User: What is the target, and where does the binder sit?

Reply: It is a Streptomyces anti-sigma factor antagonist. The site spans helices and neighboring loops, mixing hydrophobic, polar and charged side chains.

User: Here is the target: MNPLAARGPHRVTLATRADCTVITLTGDMDLDHVGPLRTALQEACAAPTAPERVVIDLSRLDFCDSAGLNALLHARSLCEQHRRTLTLTDPGPQFYRLLRITGTDALFDLSYPGTPDGSPDAAR

And the starting 94-residue minibinder: SVEEEYSRFIQSSVDEVRRRFPGLSRDDLFVVFALFATAQIHYRLGLGGATEDAIVERLRELMREEFPPSVTDEISDAVIEGARRVIEFVKERQ

Reply: All structures and outcomes here come from computation, not experiment. Each trial makes replacements in the best binder so far, the reference, and is compared with it.

User: Binder S7, in helix 1, touches target L31 and A67 and hydrogen-bonds to D65 and S66; binder loop residue T72 has no stable contact. Briefly: S7D/T72V and binding?

Reply: No appreciable effect is predicted, so neither is kept. D7 retains target A67, forms a salt bridge with R38 and hydrogen-bonds to N70, apparently an even trade of polar partners. V72 stays uninvolved.

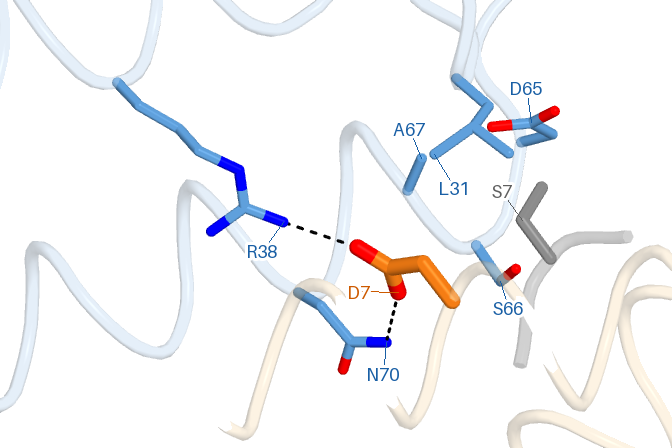
S7D, with the old side chain gray, the new one orange, and target residues including R38, A67 and N70 blue. Each close-up shows one of several predicted models, with close polar atoms joined by dashes; the discussion ignores those that don't recur across predictions.

User: In binder helix 2, F33 lies against target D65, S66 and L98, A34 meets target I101, and R44 hydrogen-bonds to target N70. Does F33Y/A34E/R44Q render the binder less effective?

Reply: Yes, less effective in the predictions. Y33 hydrogen-bonds to target D65 and E34 pairs with target R97, but Q44 only grazes N70. Binder D27 and F30 lose R97, and target L98 loses its packing partners, losses that may outweigh the gains.

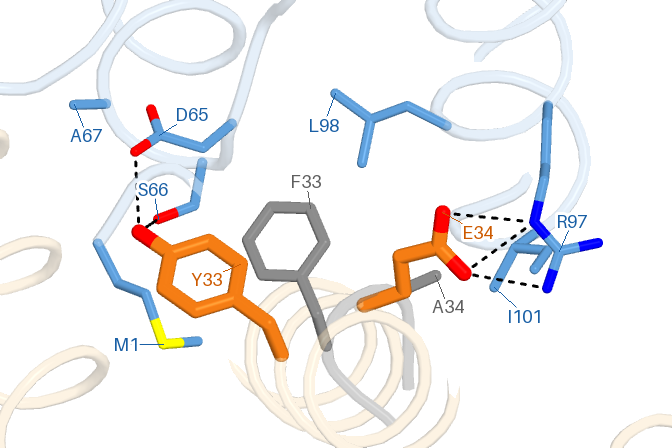
F33Y/A34E beside target D65, S66, R97, L98 and I101.

User: Binder I10 in helix 1, and L35 and L45 in helix 2, brush target S66, I101 and L73, respectively. Does I10Y/L35K/L45R weaken or strengthen binding?

Reply: It greatly weakens predicted binding. No reliable placement emerges, so contacts cannot explain why, though new charges beside hydrophobic target residues could contribute.

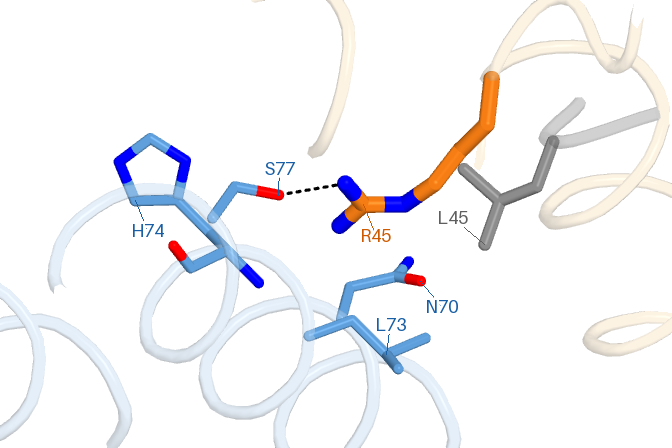
L45R with target N70, L73, H74 and S77.

User: Binder E4 touches target L31, and Q40 hydrogen-bonds to target N70. Binder E66, in helix 3, pairs with target R97 and R100 and touches I101. Briefly: E4G/Q40T/E66D and binding?

Reply: Predicted binding is severely impaired. G4 hardly reaches L31, T40 loses N70, and D66 keeps R100 and I101 but loses R97. All three are shorter, so lost reach is a plausible shared cause.

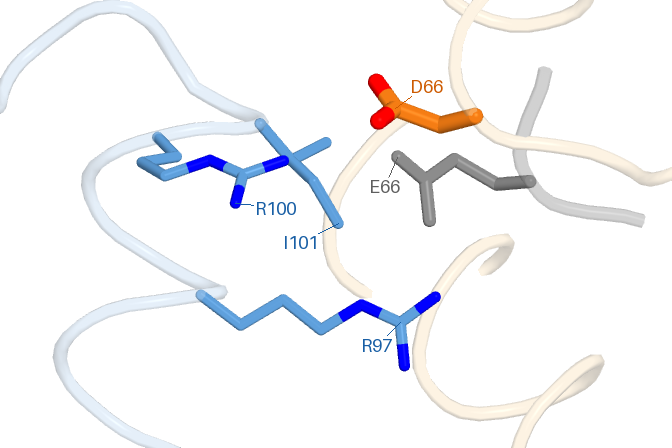
E66D with target R97, R100 and I101.

User: Binder F30, in helix 2, rests against target Q94, R97 and L98. With I10 and E66 placed as before, does I10L/F30Q/E66F make the binder less effective?

Reply: Yes, far less effective, as modelled. L10 meets target S66, Q30 meets target F63 and Q94, and F66 lies against target R97 and I101. The salt bridges to both target arginines vanish, as do position 30's contact with L98 and binder R44's hydrogen bond. Any of these could matter.

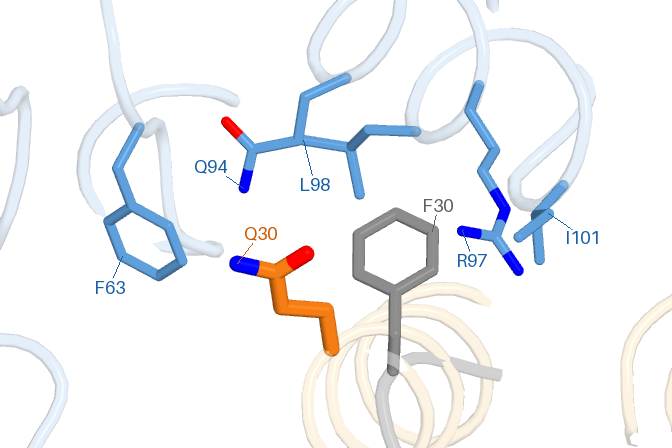
F30Q among target F63, Q94, R97 and L98.

User: Binder E3, in helix 1, skims target R38 and N70, while F33 sits against target D65, S66 and L98. Does E3D/F33H weaken or strengthen binding?

Reply: It greatly strengthens predicted binding, and this becomes the reference. D3 rests against N70. H33 keeps D65 and S66 and hydrogen-bonds to both the backbone and side chain of S66. Histidine probably suits this polar spot better than phenylalanine, although the two replacements' contributions are not separated.

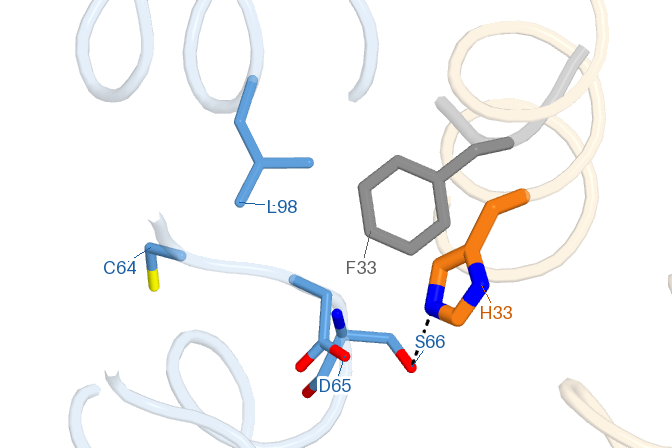
F33H beside target C64, D65, S66 and L98.

User: Binder Y6 grazes target N70, and F30 now contacts target F63, Q94 and L98. Briefly: Y6K/F30V and binding?

Reply: A large impairment is predicted. K6 has no lasting contact, V30 touches target L4 and F63 but loses Q94 and L98, and binder Q40 loses its hydrogen bond. Valine may be too small to cover the ring's patch.

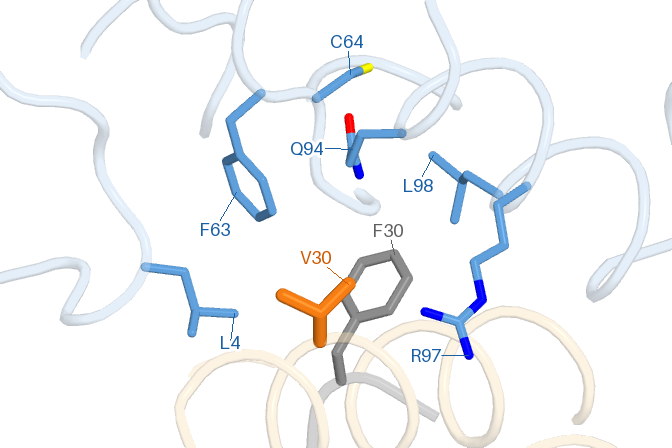
F30V with target L4, F63, Q94 and L98.

User: Binder S7 now touches target L31 and A67, and binder loop residue L47 just reaches target L107. Does S7N/L47W render the binder less effective?

Reply: No, about equally effective by prediction, so the reference stays. N7 keeps A67 and hydrogen-bonds to target N70, while W47 covers target G103, T104 and L107. Binder H33 loses its backbone bond to target S66, perhaps offsetting these additions.

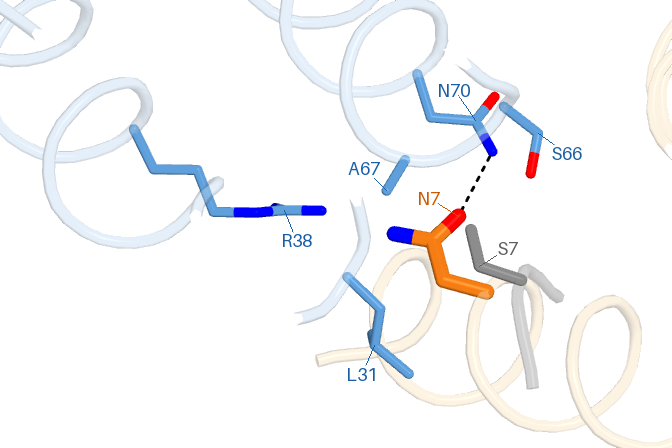
S7N near target L31, A67 and N70.

User: Binder R8 touches target L31, D27 pairs with target R97, and L62, in helix 3, meets target I101. Does R8M/D27L/L62A weaken or strengthen binding?

Reply: Neither; predicted binding is about steady, and nothing is carried forward. M8 still touches L31, while L27 and A62 lose their contacts, suggesting that those two are dispensable here.

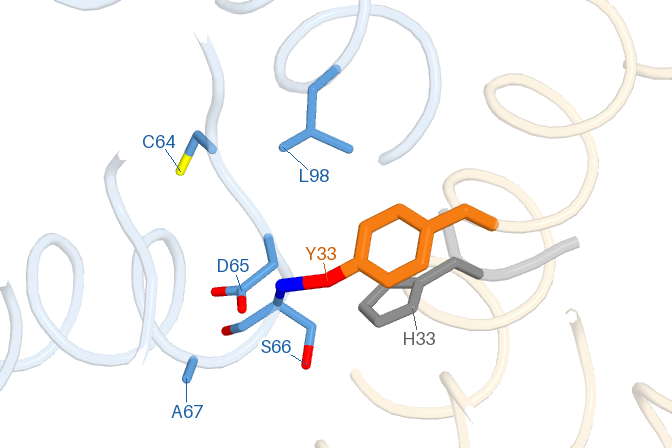
H33Y beside target D65, S66 and L98.

User: Before the next trial, are these in the right order?

Reply: R8M/D27L/L62A belongs after Y6F/H33Y/Q40K. Both start from the E3D/F33H reference.

User: Binder Y6 skims target N70, Q40 hydrogen-bonds to it, and H33 bonds to target S66. Briefly: Y6F/H33Y/Q40K and binding?

Reply: Predicted binding falls sharply. F6 has no stable contact, while K40 still bonds to N70. Y33 reaches target L98 and keeps the S66 backbone bond but loses the side-chain one. Tyrosine may be too bulky there, though it never appears as a lone replacement. R8M/D27L/L62A then follows, leaving the reference unchanged.

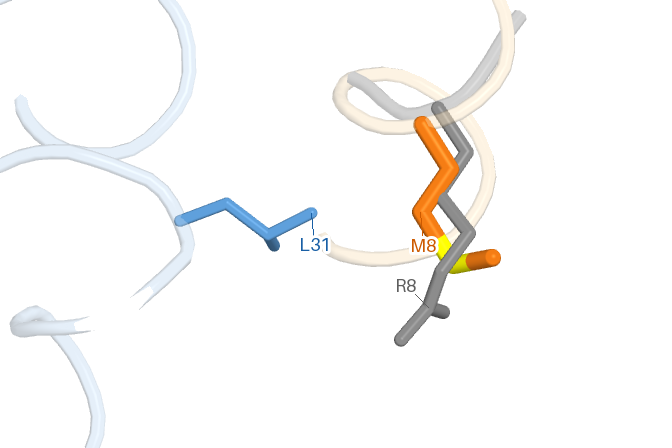
R8M beside target L31.

User: Binder D3 touches target N70, R8 touches target L31, and L45 brushes target L73 and L107. Does D3Q/R8L/L45D make the binder less effective?

Reply: Yes, less effective, as computed. Q3 shifts to target H74, L8 keeps L31, D45 makes no lasting contact, and binder H33 loses its backbone bond. Charge at position 45 may be unwelcome near the target leucines, consistent with the L45R trial, but neither trial isolates it.

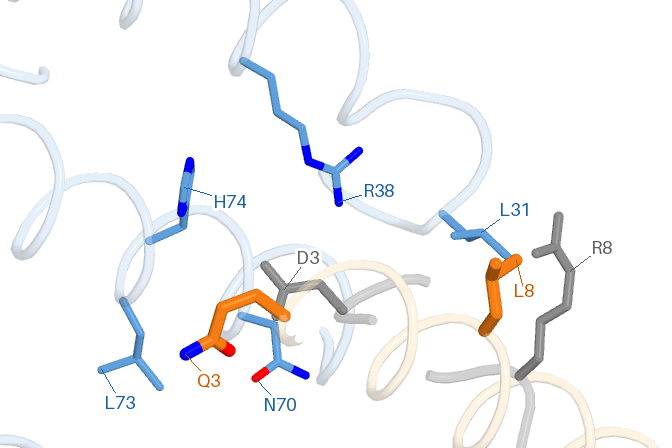
D3Q/R8L with target L31, R38, N70 and H74.

User: In binder helix 2, I41 nestles against target L69, L73 and T104, and H42 hydrogen-bonds to the backbone of target T102. Does I41M/H42Y weaken or strengthen binding?

Reply: It weakens modelled binding greatly. M41 keeps the leucines but loses T104, and Y42 only skims target T102 and G103. Isoleucine's branched shape, histidine's hydrogen bond, or both probably matter.

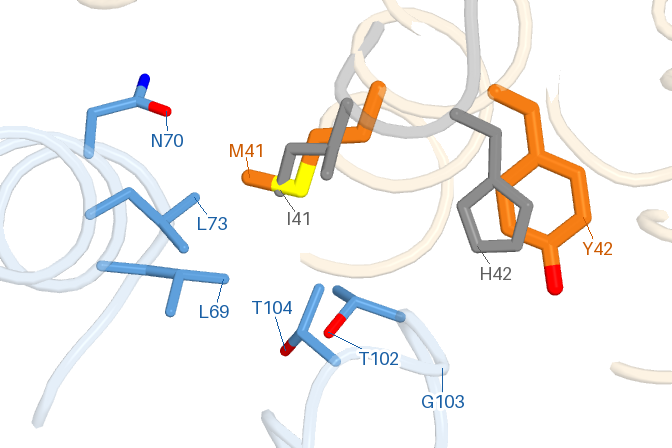
I41M/H42Y with target L69, L73, T102 and T104.

User: Binder D27 pairs with target R97, and A34 touches target I101. Briefly: D27E/A34G and binding?

Reply: Essentially no predicted effect, so the reference stands. E27 loses the salt bridge, and G34 lightly touches target L98, I101 and T102. Again, that bridge looks optional.

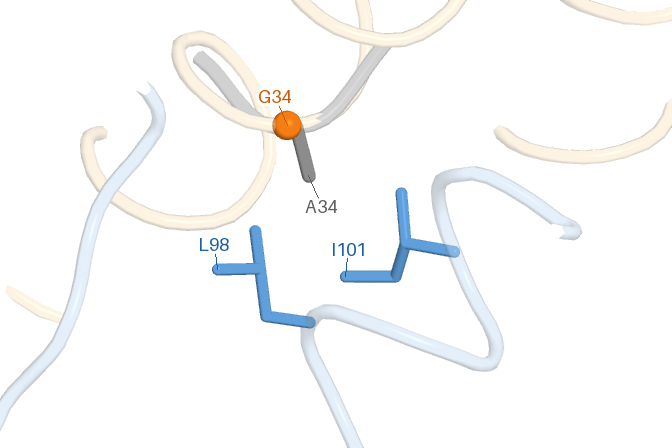
A34G beside target L98 and I101.

User: Binder V31 grazes target R97, while H33 and Q40 hydrogen-bond to target S66 and N70, respectively. Does V31E/H33S/Q40Y render the binder less effective?

Reply: Yes, much less effective in the predictions. E31 takes over the R97 salt bridge from binder D27. S33 bonds to the S66 side chain but not its backbone, and Y40 scarcely meets N70. The lost hydrogen bonds may together explain the drop.

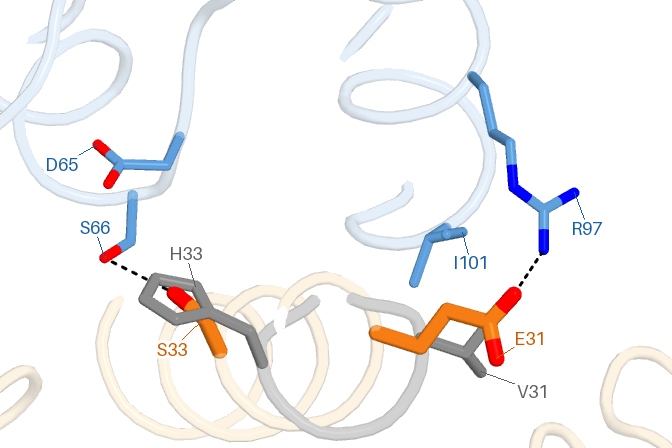
V31E/H33S with target D65, S66, R97 and I101.

User: Binder F30 contacts target F63, Q94 and L98, and A34 meets target I101. Does F30D/A34R weaken or strengthen binding?

Reply: It sharply weakens predicted binding. D30 has no stable contact, and R34 touches L98 and I101 but puts positive charge near target R97. Lost aromatic packing and repulsion are both likely costs.

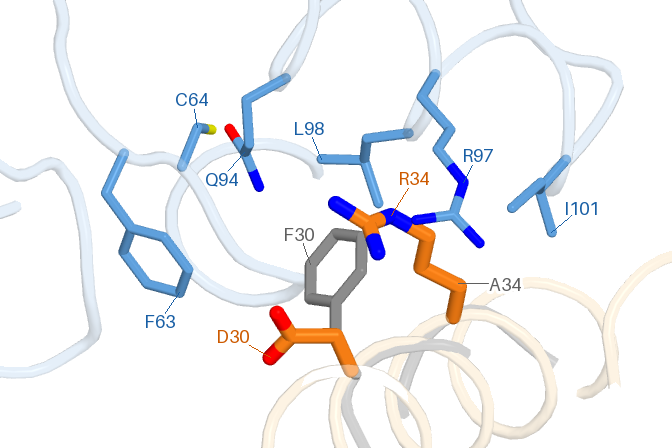
F30D/A34R among target F63, Q94, R97, L98 and I101.

User: Binder S7 touches target L31 and A67, H33 bonds to target S66, and K91, in helix 4, has no stable contact. Briefly: S7D/H33D/K91R and binding?

Reply: Predicted binding improves, making this the reference. D7 keeps A67, pairs with target R38 and hydrogen-bonds to N70. D33 preserves the S66 bonds despite the like charge of nearby target D65, and R91 stays uninvolved. Binder D3, I10 and Q11 gain contacts with target H74, S66 and L31, respectively. Helix 1 may be better seated, but the earlier S7D trial is neutral, so no single replacement earns the credit.

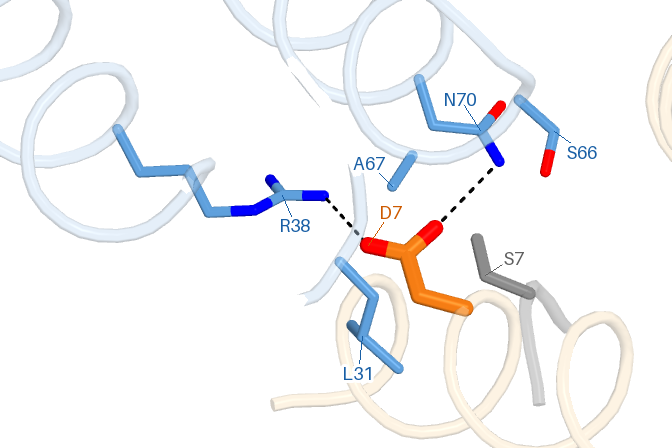
S7D with target L31, R38, A67 and N70.

User: Which design is best overall?

Reply: The one carrying E3D/S7D/F33D/K91R, predicted to bind far better than the start: SVDEEYDRFIQSSVDEVRRRFPGLSRDDLFVVDALFATAQIHYRLGLGGATEDAIVERLRELMREEFPPSVTDEISDAVIEGARRVIEFVRERQ

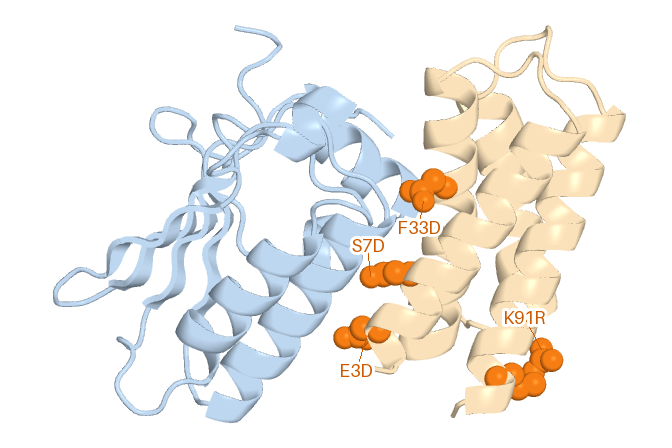
The final complex, with the target pale blue, the binder pale orange and side chains that differ from the start as orange spheres.

User: What does this target want from a binder?

Reply: The replacements come in groups, so these preferences are inferred. The predictions favor an interface carried by binder helix 2: an aromatic F30 against target F63, Q94 and L98; a compact histidine or aspartate at 33, bonding to the backbone and side chain of target S66; and a small residue at 34. Further along, they favor Q40 reaching target N70, branched hydrophobic I41 against target L69, L73 and T104, and T38 and H42 bonding to the target backbone.

On the flanks, they favor binder aspartates at 3 and 7 near target R38, and E66 reaching target R97 and R100. They disfavor combinations that shrink F30, put tyrosine at 33, place large charged residues at 34 or add charge at 45. Extra contacts alone do not ensure stronger predicted binding.